Substitutions in a minibinder against a ring hydroxylating beta subunit

The target was a ring hydroxylating beta subunit, or possibly one domain of it, and the binder was a 64-residue minibinder.

Target sequence: MNINLNLLNEVTAFIWAEADMLDHSEYNEWLDLWNEQGKYIIPIDPKLTDYENHLNYAYDDHHMRKLRVERLQNGEAISTAPKANTVRSISRVRVIQDQDNEIVLRCAQNLREFRKENLKHYTADVTYHLVRDQDGLKINRKIINLVNSTDTLAGISYIL

Starting binder: MKEYRKIKGGWMEIGSVPNSVEQLPDGRFIIYDRDYEEIANFTEEEFKEFLKENYPELLPYLFR

The predicted pose of the binder on its target:
């Protein structure tokens, strides 16, 4: 097995930065990580990969990602309850493909959300499609295949 | 399949293929097609009935 360590370090640093941005409410910075045509995808049935023709928890283009951020920011501003705290761990990053100006990688994500009296956790197998432009790496697809969560629909109101 | 359904509080376009579902802050559910066109706007009860009729296998994933 040949491993490109320079590429692995680069993409790992990129997705760790994304995770750090999300856990620190840097949502505008998170939006800037995406290319214009990027898709944020949370399948309901992970066996169905033709996402455009099936019902999903999320299938967000740029406009929908902005709306999701706005709702999070507005909910935090109006709520009298403490803001939810999240920590997500990204591990076992593996580059699957590097060709045609596209990098496909897979990783494990474990997210813990603490809000007042409740701890929720989401475990996912995540696939990224990254592209390069003159500004560096951008996300073209983020596919979050949930394996284990305590509340499926209620948990999707946050950004995974 | 082309199917036209009138639902109290909204309509669902016949022939459209649902692609994603979003819950709004007021509790309503919006269904989009793959081109991000809104094809339905439901209350929670309307959305549960939609699932029971069209995607009954998804109801346990979306609601406990």
């Amino acid at each position: 097995m040949n491993i490109n360590l320079n590429l692995l370090n680069e993409v790992t640093a990129f997705i760790w930065a994304e995770a750090d941005m999300l856990d620190h409410s840097e949502y505008n910075e998170w939006l800037d990580l995406w290319n214009e045509q990027g898709k944020y995808i949370i399948p309901i049935d992970p066996k169905l990969t033709d996402y455009e023709n099936h019902l999903n928890y999320a299938y967000d283009d740029h406009h929908m990602r902005k709306l999701r951020v706005e709702r999070l920011q507005n909910g935090e501003a109006i709520s009298t309850a403490p803001k939810a705290n999240t920590v997500r761990s990204i591990s076992r990053v593996r580059v699957i493909q590097d060709q045609d100006n596209e990098i496909v990688l897979r990783c494990a994500q474990n997210l813990r959300e603490f809000r007042k009296e409740n701890l929720k956790h989401y475990t996912a197998d995540v696939t990224y499609h990254l592209v390069r432009d003159q500004d560096g790496l951008k996300i073209n697809r983020k596919i979050i295949n949930l394996v284990n969560s305590t509340d499926t629909l209620a948990g999707i109101s946050y950004i995974l | 399949m082309k199917e036209y359904r009138k639902i109290k509080g909204g309509w669902m376009e016949i022939g459209s293929v649902p692609n994603s579902v979003e819950q709004l802050p007021d509790g309503r559910f919006i269904i989009y097609d793959r081109d991000y066109e809104e094809i339905a706007n439901f209350t929670e009860e309307e959305f549960k009935e939609f699932l029971k009729e069209n995607y009954p296998e998804l109801l346990p994933y979306l609601f406990r």

The site on the target centred on a strand running from Asn56 to Tyr59. Around it lay the hydrophobic loop residues Ile44, Leu55 and Leu153, and a helix bearing Met64, Leu67, Arg68 and Arg71. All structures and binding changes described here were computed by a predictive model, and none was measured.

Each candidate was made from the best design so far, called the reference, and compared with it. The starting binder was the first reference. Substitutions always refer to binder residues.

1. Consider Asn19Glu + Gly27Pro. Asn19, in the binder's first strand, had hydrogen bonded to target Asn56 and the backbone of Tyr51 and Glu52, and rested against Tyr59. Gly27 had no steady contact. Relative to the reference, predicted affinity was lowered, and the binder could not be placed reliably. A longer, charged side chain may have disrupted the bonds at position 19, or proline may have distorted the second strand.

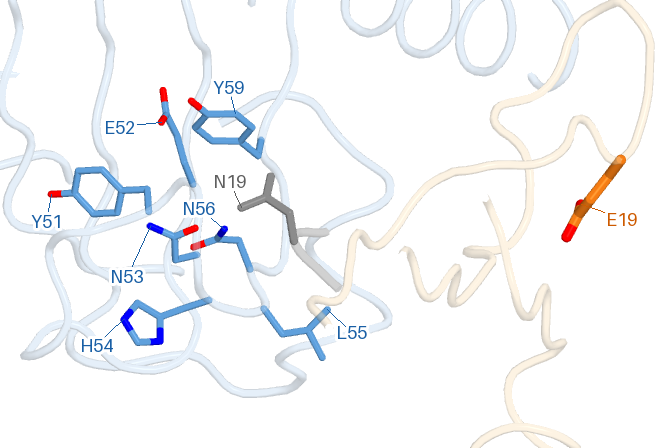
Asn19Glu near target Tyr51, Glu52, Asn56 and Tyr59, with the old side chain gray, the new one orange and target residues blue. In every panel, a dashed line is a polar contact in that particular model; only those that persist from model to model count as bonds in the text.

2. In Ser20Met + Arg34Leu + Tyr36Asp + Leu62Tyr, Ser20 had grazed the target strand and Tyr36 target Met64. Arg34 had leaned on target Glu52, and Leu62 on Ile44, Tyr57 and Leu153. Our model estimated that the set greatly diminished binding. It gave no dependable arrangement, so crowding by the larger side chains at 20 and 62 was only one possible cause.

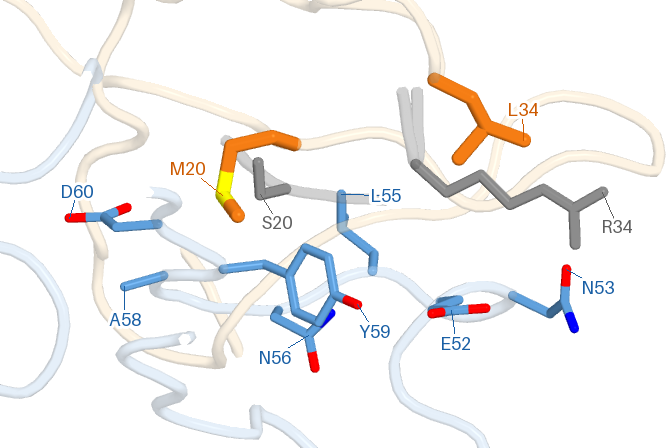
Arg34Leu and Ser20Met with target Glu52, Leu55, Asn56 and Tyr59.

3. Ser20Val + Pro25Asn + Arg34Tyr + Tyr55Gln changed the lightly engaged Ser20, the noncontacting Pro25, and loop residues Arg34 and Tyr55, which had lain against target Glu52 and Leu55 respectively. Following these substitutions, predicted binding was reduced. The new contacts were uncertain, but polar glutamine was plausibly a poorer partner for leucine than an aromatic ring.

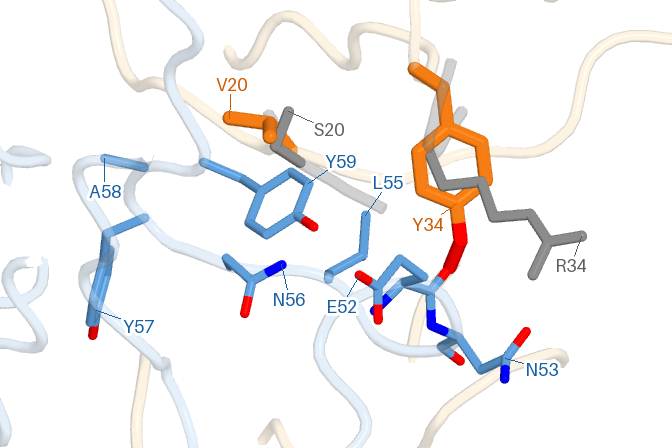
Arg34Tyr and Ser20Val with target Glu52, Leu55, Asn56 and Tyr57.

4. Consider Val17Tyr + Ser20Trp. Loop residue Val17 had no lasting contact, while Ser20 had brushed target Leu55, Asn56, Ala58 and Tyr59. Modelled affinity fell below that of the reference. No trustworthy complex emerged; tryptophan may have been too bulky beside the target strand.

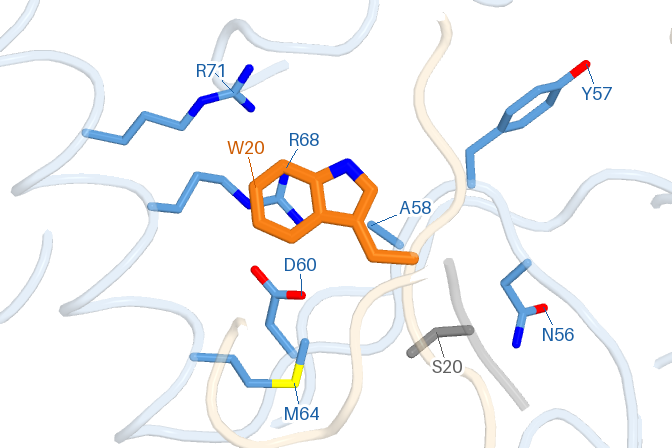
Ser20Trp with target Asn56, Tyr57, Met64 and Arg68.

5. Leu24Ala + Pro25Arg altered the end of the first strand and the following loop, where Leu24 had only just reached target Arg71 and Pro25 had no stable partner. Our model estimated that binding was essentially unchanged, and the reference was retained. Neither new residue engaged the target. Binder Glu22 gained a salt bridge to target Arg68, and binder Tyr36 a hydrogen bond to Arg71, without evident benefit.

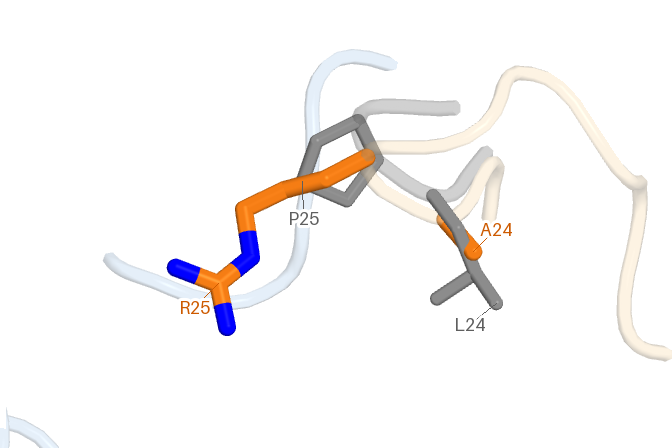
Pro25Arg and Leu24Ala, with no target residue near enough to draw.

6. Ser20Asn + Tyr55Phe replaced the serine skimming the target strand and the tyrosine resting on target Leu55. Following this pair, predicted binding was enhanced, and the candidate became the reference. Asn20 packed against target Tyr57, and Phe55 against both His54 and Leu55. Binder Gln23 gained a hydrogen bond to the backbone of target Ala154, and binder Tyr32 to Arg71, while binder Leu62 left Tyr57. A modestly larger residue at 20 and a less polar ring at 55 may have seated the binder better, but neither was tested alone.

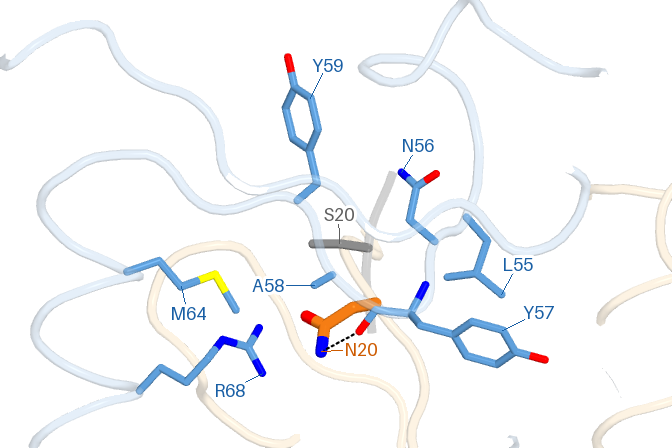
Ser20Asn with target Leu55, Asn56, Tyr57 and Ala58.

7. Consider Asn19Glu + Glu22Lys + Arg34Lys + Phe55His. Asn19 had bonded to the target backbone at Asn56 and Tyr59, Glu22 and Arg34 had formed salt bridges with target Arg71 and Glu52 respectively, and Phe55 had covered His54 and Leu55. Predicted affinity was sharply lowered, with the binder's position unresolved. Repulsion between Lys22 and target Arg71 was one of several plausible causes.

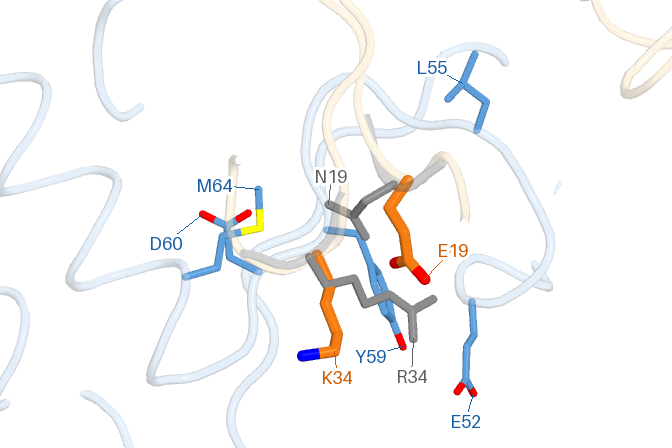
Asn19Glu and Arg34Lys with target Glu52, Leu55, Tyr59 and Asp60.

8. In Val21Asp + Gln23Ile + Phe55Trp + Glu57Asn, Val21 had paired its backbone with target Asn56 and packed against Leu55 and Tyr57. Gln23 had met target Leu153 and Ala154, Phe55 had met His54 and Leu55, and Glu57 had hydrogen bonded to His54. Our model estimated that binding was greatly diminished, and it could not settle on a complex. Burying a charge in the valine's hydrophobic surroundings was probably costly.

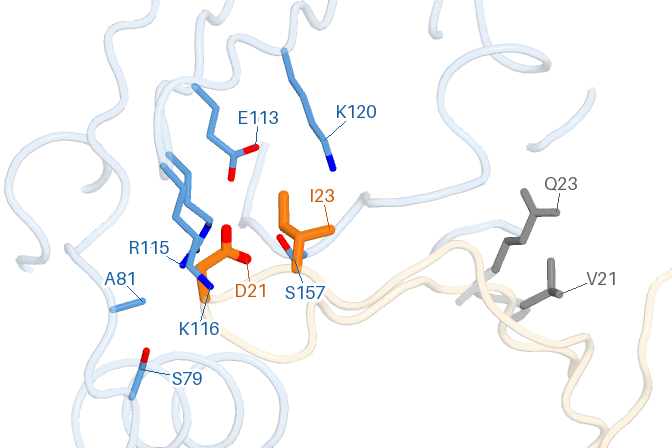
Val21Asp and Gln23Ile, drawn with target Ser79, Glu113, Arg115 and Ser157.

9. Asn20Asp + Phe55Gly changed the asparagine touching target Tyr57 and the ring over target His54 and Leu55. Following these substitutions, computed binding was severely reduced. The geometry was uncertain, but glycine left no side chain to cover the leucine and may also have loosened the loop. The added charge at 20 could have contributed.

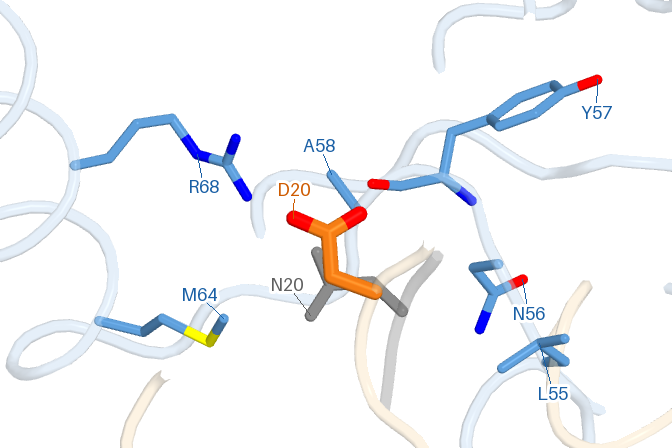
Asn20Asp with target Asn56, Tyr57, Ala58 and Arg68.

10. Consider Asn19Phe + Tyr36Glu + Leu58Tyr + Tyr61Phe. Asn19 had bonded to the target strand, and Tyr36 had lain along target Met64, Leu67, Arg68 and Arg71, hydrogen bonding to the arginines. In the binder's second helix, Leu58 and Tyr61 had touched target Ile44, with Tyr61 also reaching Asp45, Ser149 and Thr150. Expected affinity dropped far below the reference. With no reliable placement, the loss of the amide at 19 and the ring at 36 could only be suspected.

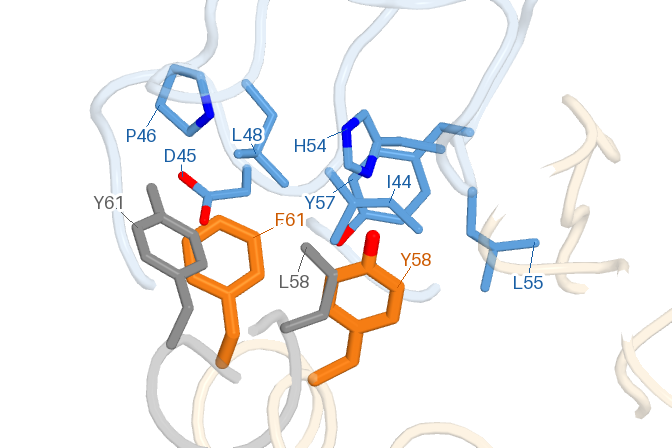
Tyr61Phe and Leu58Tyr with target Ile44, Asp45, His54 and Leu55.

11. In Asn19Tyr + Asp33Asn + Glu57Asp + Leu62Arg, Asn19 had bonded to the target strand and Glu57 to target His54. Asp33 had grazed target Met64, and Leu62 had rested on Ile44 and Thr150. Our model estimated a large loss of binding and left the interface undefined. Arginine likely suited the hydrophobic Ile44 poorly, though the other substitutions could also have mattered.

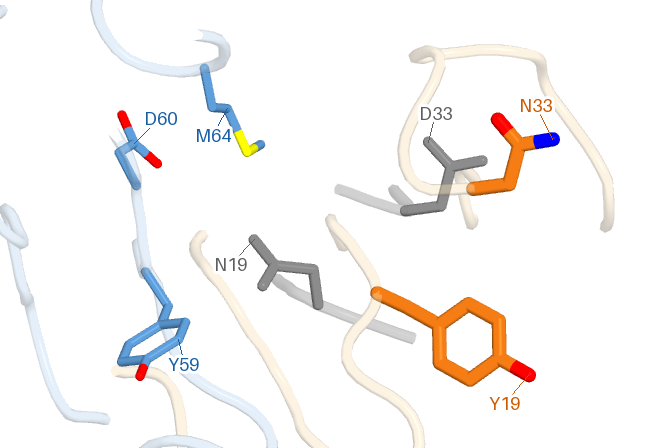
Asn19Tyr and Asp33Asn with target Tyr59, Asp60 and Met64.

12. Asn20Ser + Phe55His restored serine where asparagine had contacted target Tyr57, and exchanged the ring lying on target His54 and Leu55. Following this pair, predicted binding was reduced. Ser20 only skimmed the strand, and His55 kept Leu55 but lost His54. Contacts along the second helix rearranged, and binder Glu57 lost its bond to target His54. The smaller serine and more polar ring probably fitted less closely.

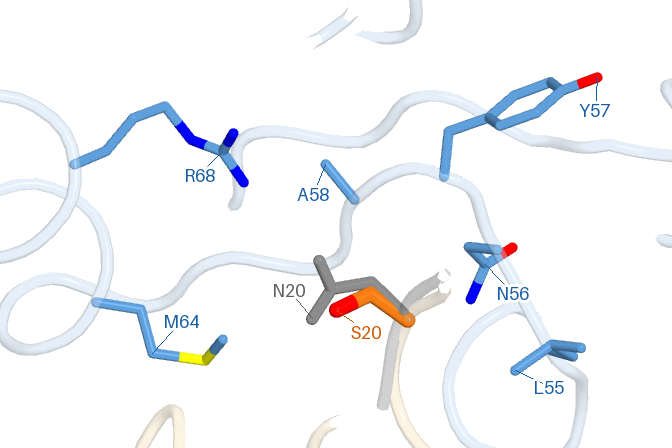
Asn20Ser with target Leu55, Asn56, Tyr57 and Ala58.

13. Consider Asn19Leu + Tyr36Asp. Asn19 had hydrogen bonded to the backbone of target Asn56 and Tyr59, and Tyr36 had stretched along the target helix. Predicted affinity was much lower, and no credible docking emerged. Leucine offered no side-chain hydrogen bond, and aspartate, although opposite in charge to the helix's arginines, was unlikely to replace the ring's packing.

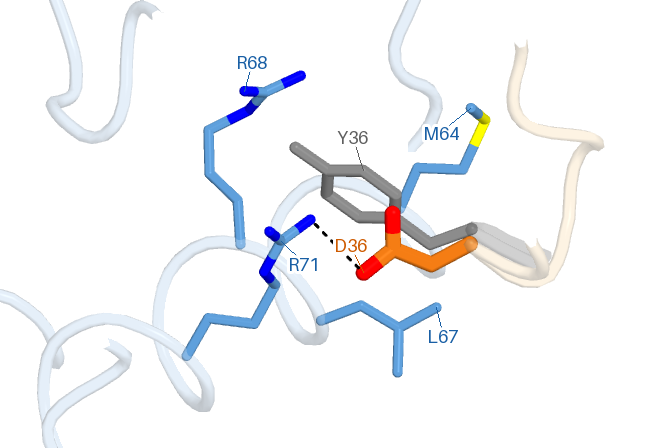
Tyr36Asp with target Met64, Leu67, Arg68 and Arg71.

14. In Leu51Ile + Tyr61Ala, Leu51 of the first helix had brushed target Leu55. Tyr61 had contacted target Ile44, Asp45 and Thr150 and hydrogen bonded to Ser149. Our model estimated that the pair boosted binding, and it was carried forward. Ile51 remained marginal, and Ala61 kept Ile44 and Asp45. Binder Asn19 lost its backbone bond to target Asn56, and binder Gln23 its hold on Ala154. These contacts did not explain the gain, though a smaller residue at 61 may have eased the helix's fit.

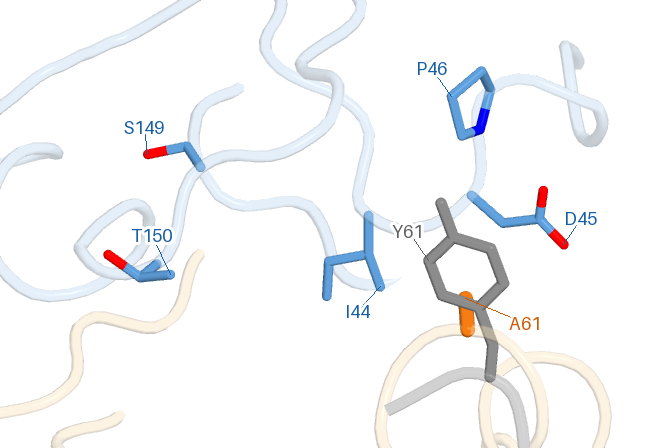
Tyr61Ala with target Ile44, Asp45, Ser149 and Thr150.

15. Ile7Thr + Ile14Leu + Gly15Asp + Glu37Lys changed loop residues that had no persistent contact with the target. Following these substitutions, modelled binding was enhanced, and this candidate became the reference. The new residues also stayed clear of the target, so any benefit was presumably indirect, perhaps through loop conformation.

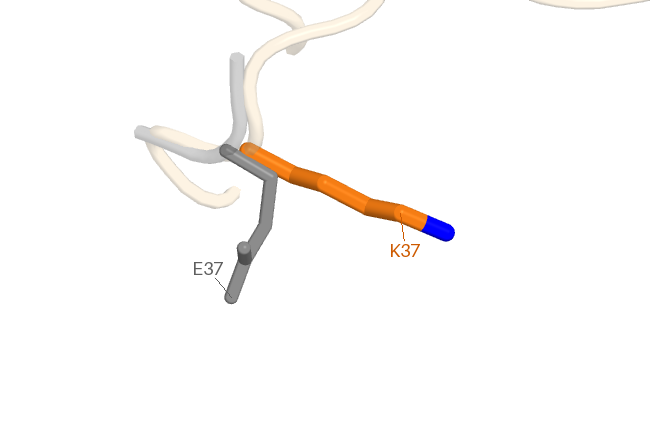
Glu37Lys, with no target residue within drawing range.

16. Consider Asp33Ile + Glu57Ile. Asp33 had lightly touched target Met64, while Glu57 had packed against target Leu48 and His54 and hydrogen bonded to the histidine. Predicted affinity was greatly lowered. Ile33 still grazed Met64, and Ile57 retained only Leu48, although binder Asn20 gained a bond to target Asp60. Losing His54 was a likely cause, but Asp33 may also have supported its own loop.

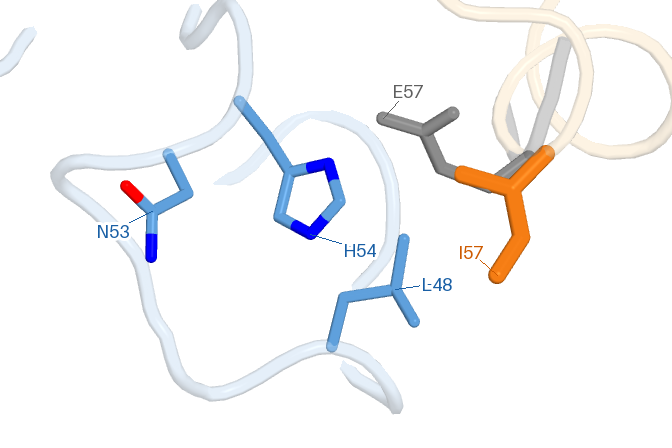
Glu57Ile with target Leu48, Asn53 and His54.

17. Tyr36Arg + Leu58Phe replaced the tyrosine spanning the target helix and the leucine against target Ile44 and Leu55. Our model estimated that binding was strongly diminished. Arg36 kept only target Met64, and Phe58 met Ile44, Asp45 and Pro46. The binder shifted: its Val21 lost backbone pairing with target Asn56, and its Pro18 paired with Leu55. Positive charge near the target arginines, or extra bulk at 58, may have displaced the strand.

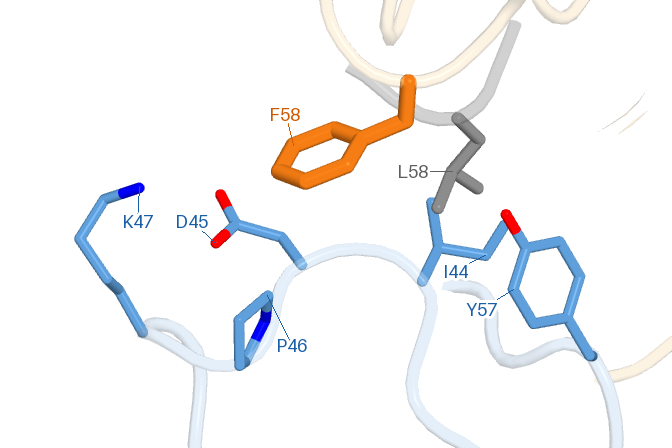
Leu58Phe with target Ile44, Asp45, Pro46 and Tyr57.

18. In Asn20Ser + Glu22Lys, Asn20 had rested against target Tyr57 and Glu22 had formed a salt bridge with target Arg71. Following this pair, predicted binding was greatly reduced. Ser20 made only glancing contacts and Lys22 scarcely reached target Leu153, with which binder Gln23 gained a backbone bond. The charge reversal probably contributed by removing the salt bridge, although it was not isolated.

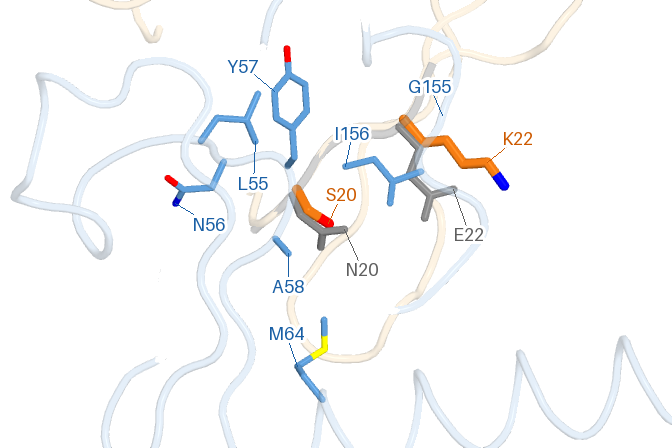
Asn20Ser and Glu22Lys with target Asn56, Tyr57, Met64 and Gly155.

19. Consider Gln23Tyr + Tyr32Leu. Gln23 had skirted target Leu153, Ala154 and Gly155, and Tyr32, in the second strand, had hydrogen bonded to target Arg71. Relative to the reference, predicted affinity was lowered. Tyr23 packed against Leu153 and Ala154, and binder Asn19 and Asn20 gained contacts, but Leu32 hardly met Arg71. The lost hydrogen bond may have outweighed those additions.

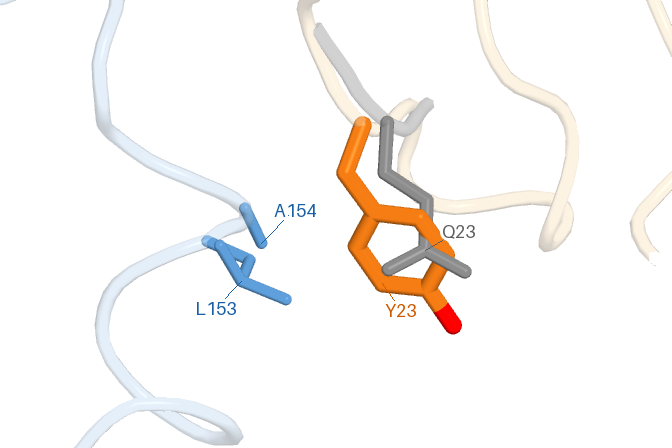
Gln23Tyr with target Leu153 and Ala154.

The best design was candidate 15, which carried Ile7Thr + Ile14Leu + Gly15Asp + Ser20Asn + Glu37Lys + Leu51Ile + Tyr55Phe + Tyr61Ala. It was predicted to bind far better than the starting binder, with a confidently modelled interface.

Final binder: MKEYRKTKGGWMELDSVPNNVEQLPDGRFIIYDRDYKEIANFTEEEFKEFIKENFPELLPALFR

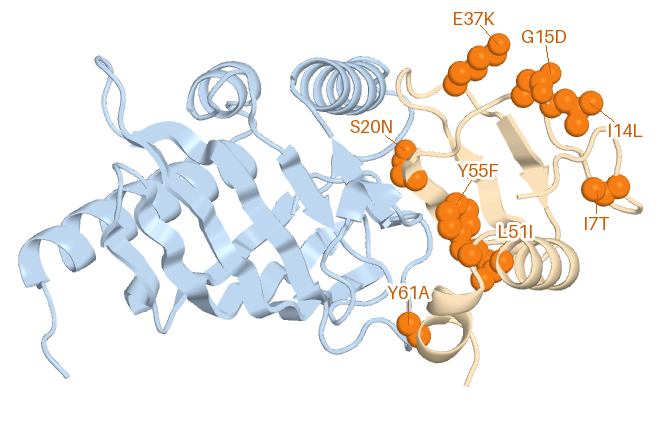
The final complex, with the target pale blue, the binder pale orange and side chains differing from the start as orange spheres.

Because every candidate combined substitutions, preferences at single positions remained inferences. Along the target strand, the predictions favored a binder strand with small amides at 19 and 20 and a compact hydrophobic residue at 21. Asn19 bonded to the backbone of target Tyr59, Asn20 met Tyr57, and Val21 paired with Asn56 while packing against Leu55 and Tyr57. At the target helix, they favored an acid and hydroxyl-bearing rings: binder Glu22, Tyr32 and Tyr36 converged on Arg71, with Tyr36 also covering Met64, Leu67 and Arg68.

Over target Ile44 and Leu55, the predictions favored nonpolar side chains, namely binder Phe55, Leu58, Leu62 and the small Ala61, with Glu57 alongside to bond to target His54. Binder Phe47 on target Leu55 and binder Asp35 on His63 were never varied. The predictions disfavored candidates that replaced Asn19 or Tyr36, put positive charge opposite the target arginines, introduced charge at 21 or 62, enlarged Leu58, or made position 55 more polar or removed its ring. Added contacts alone were a poor guide to predicted binding.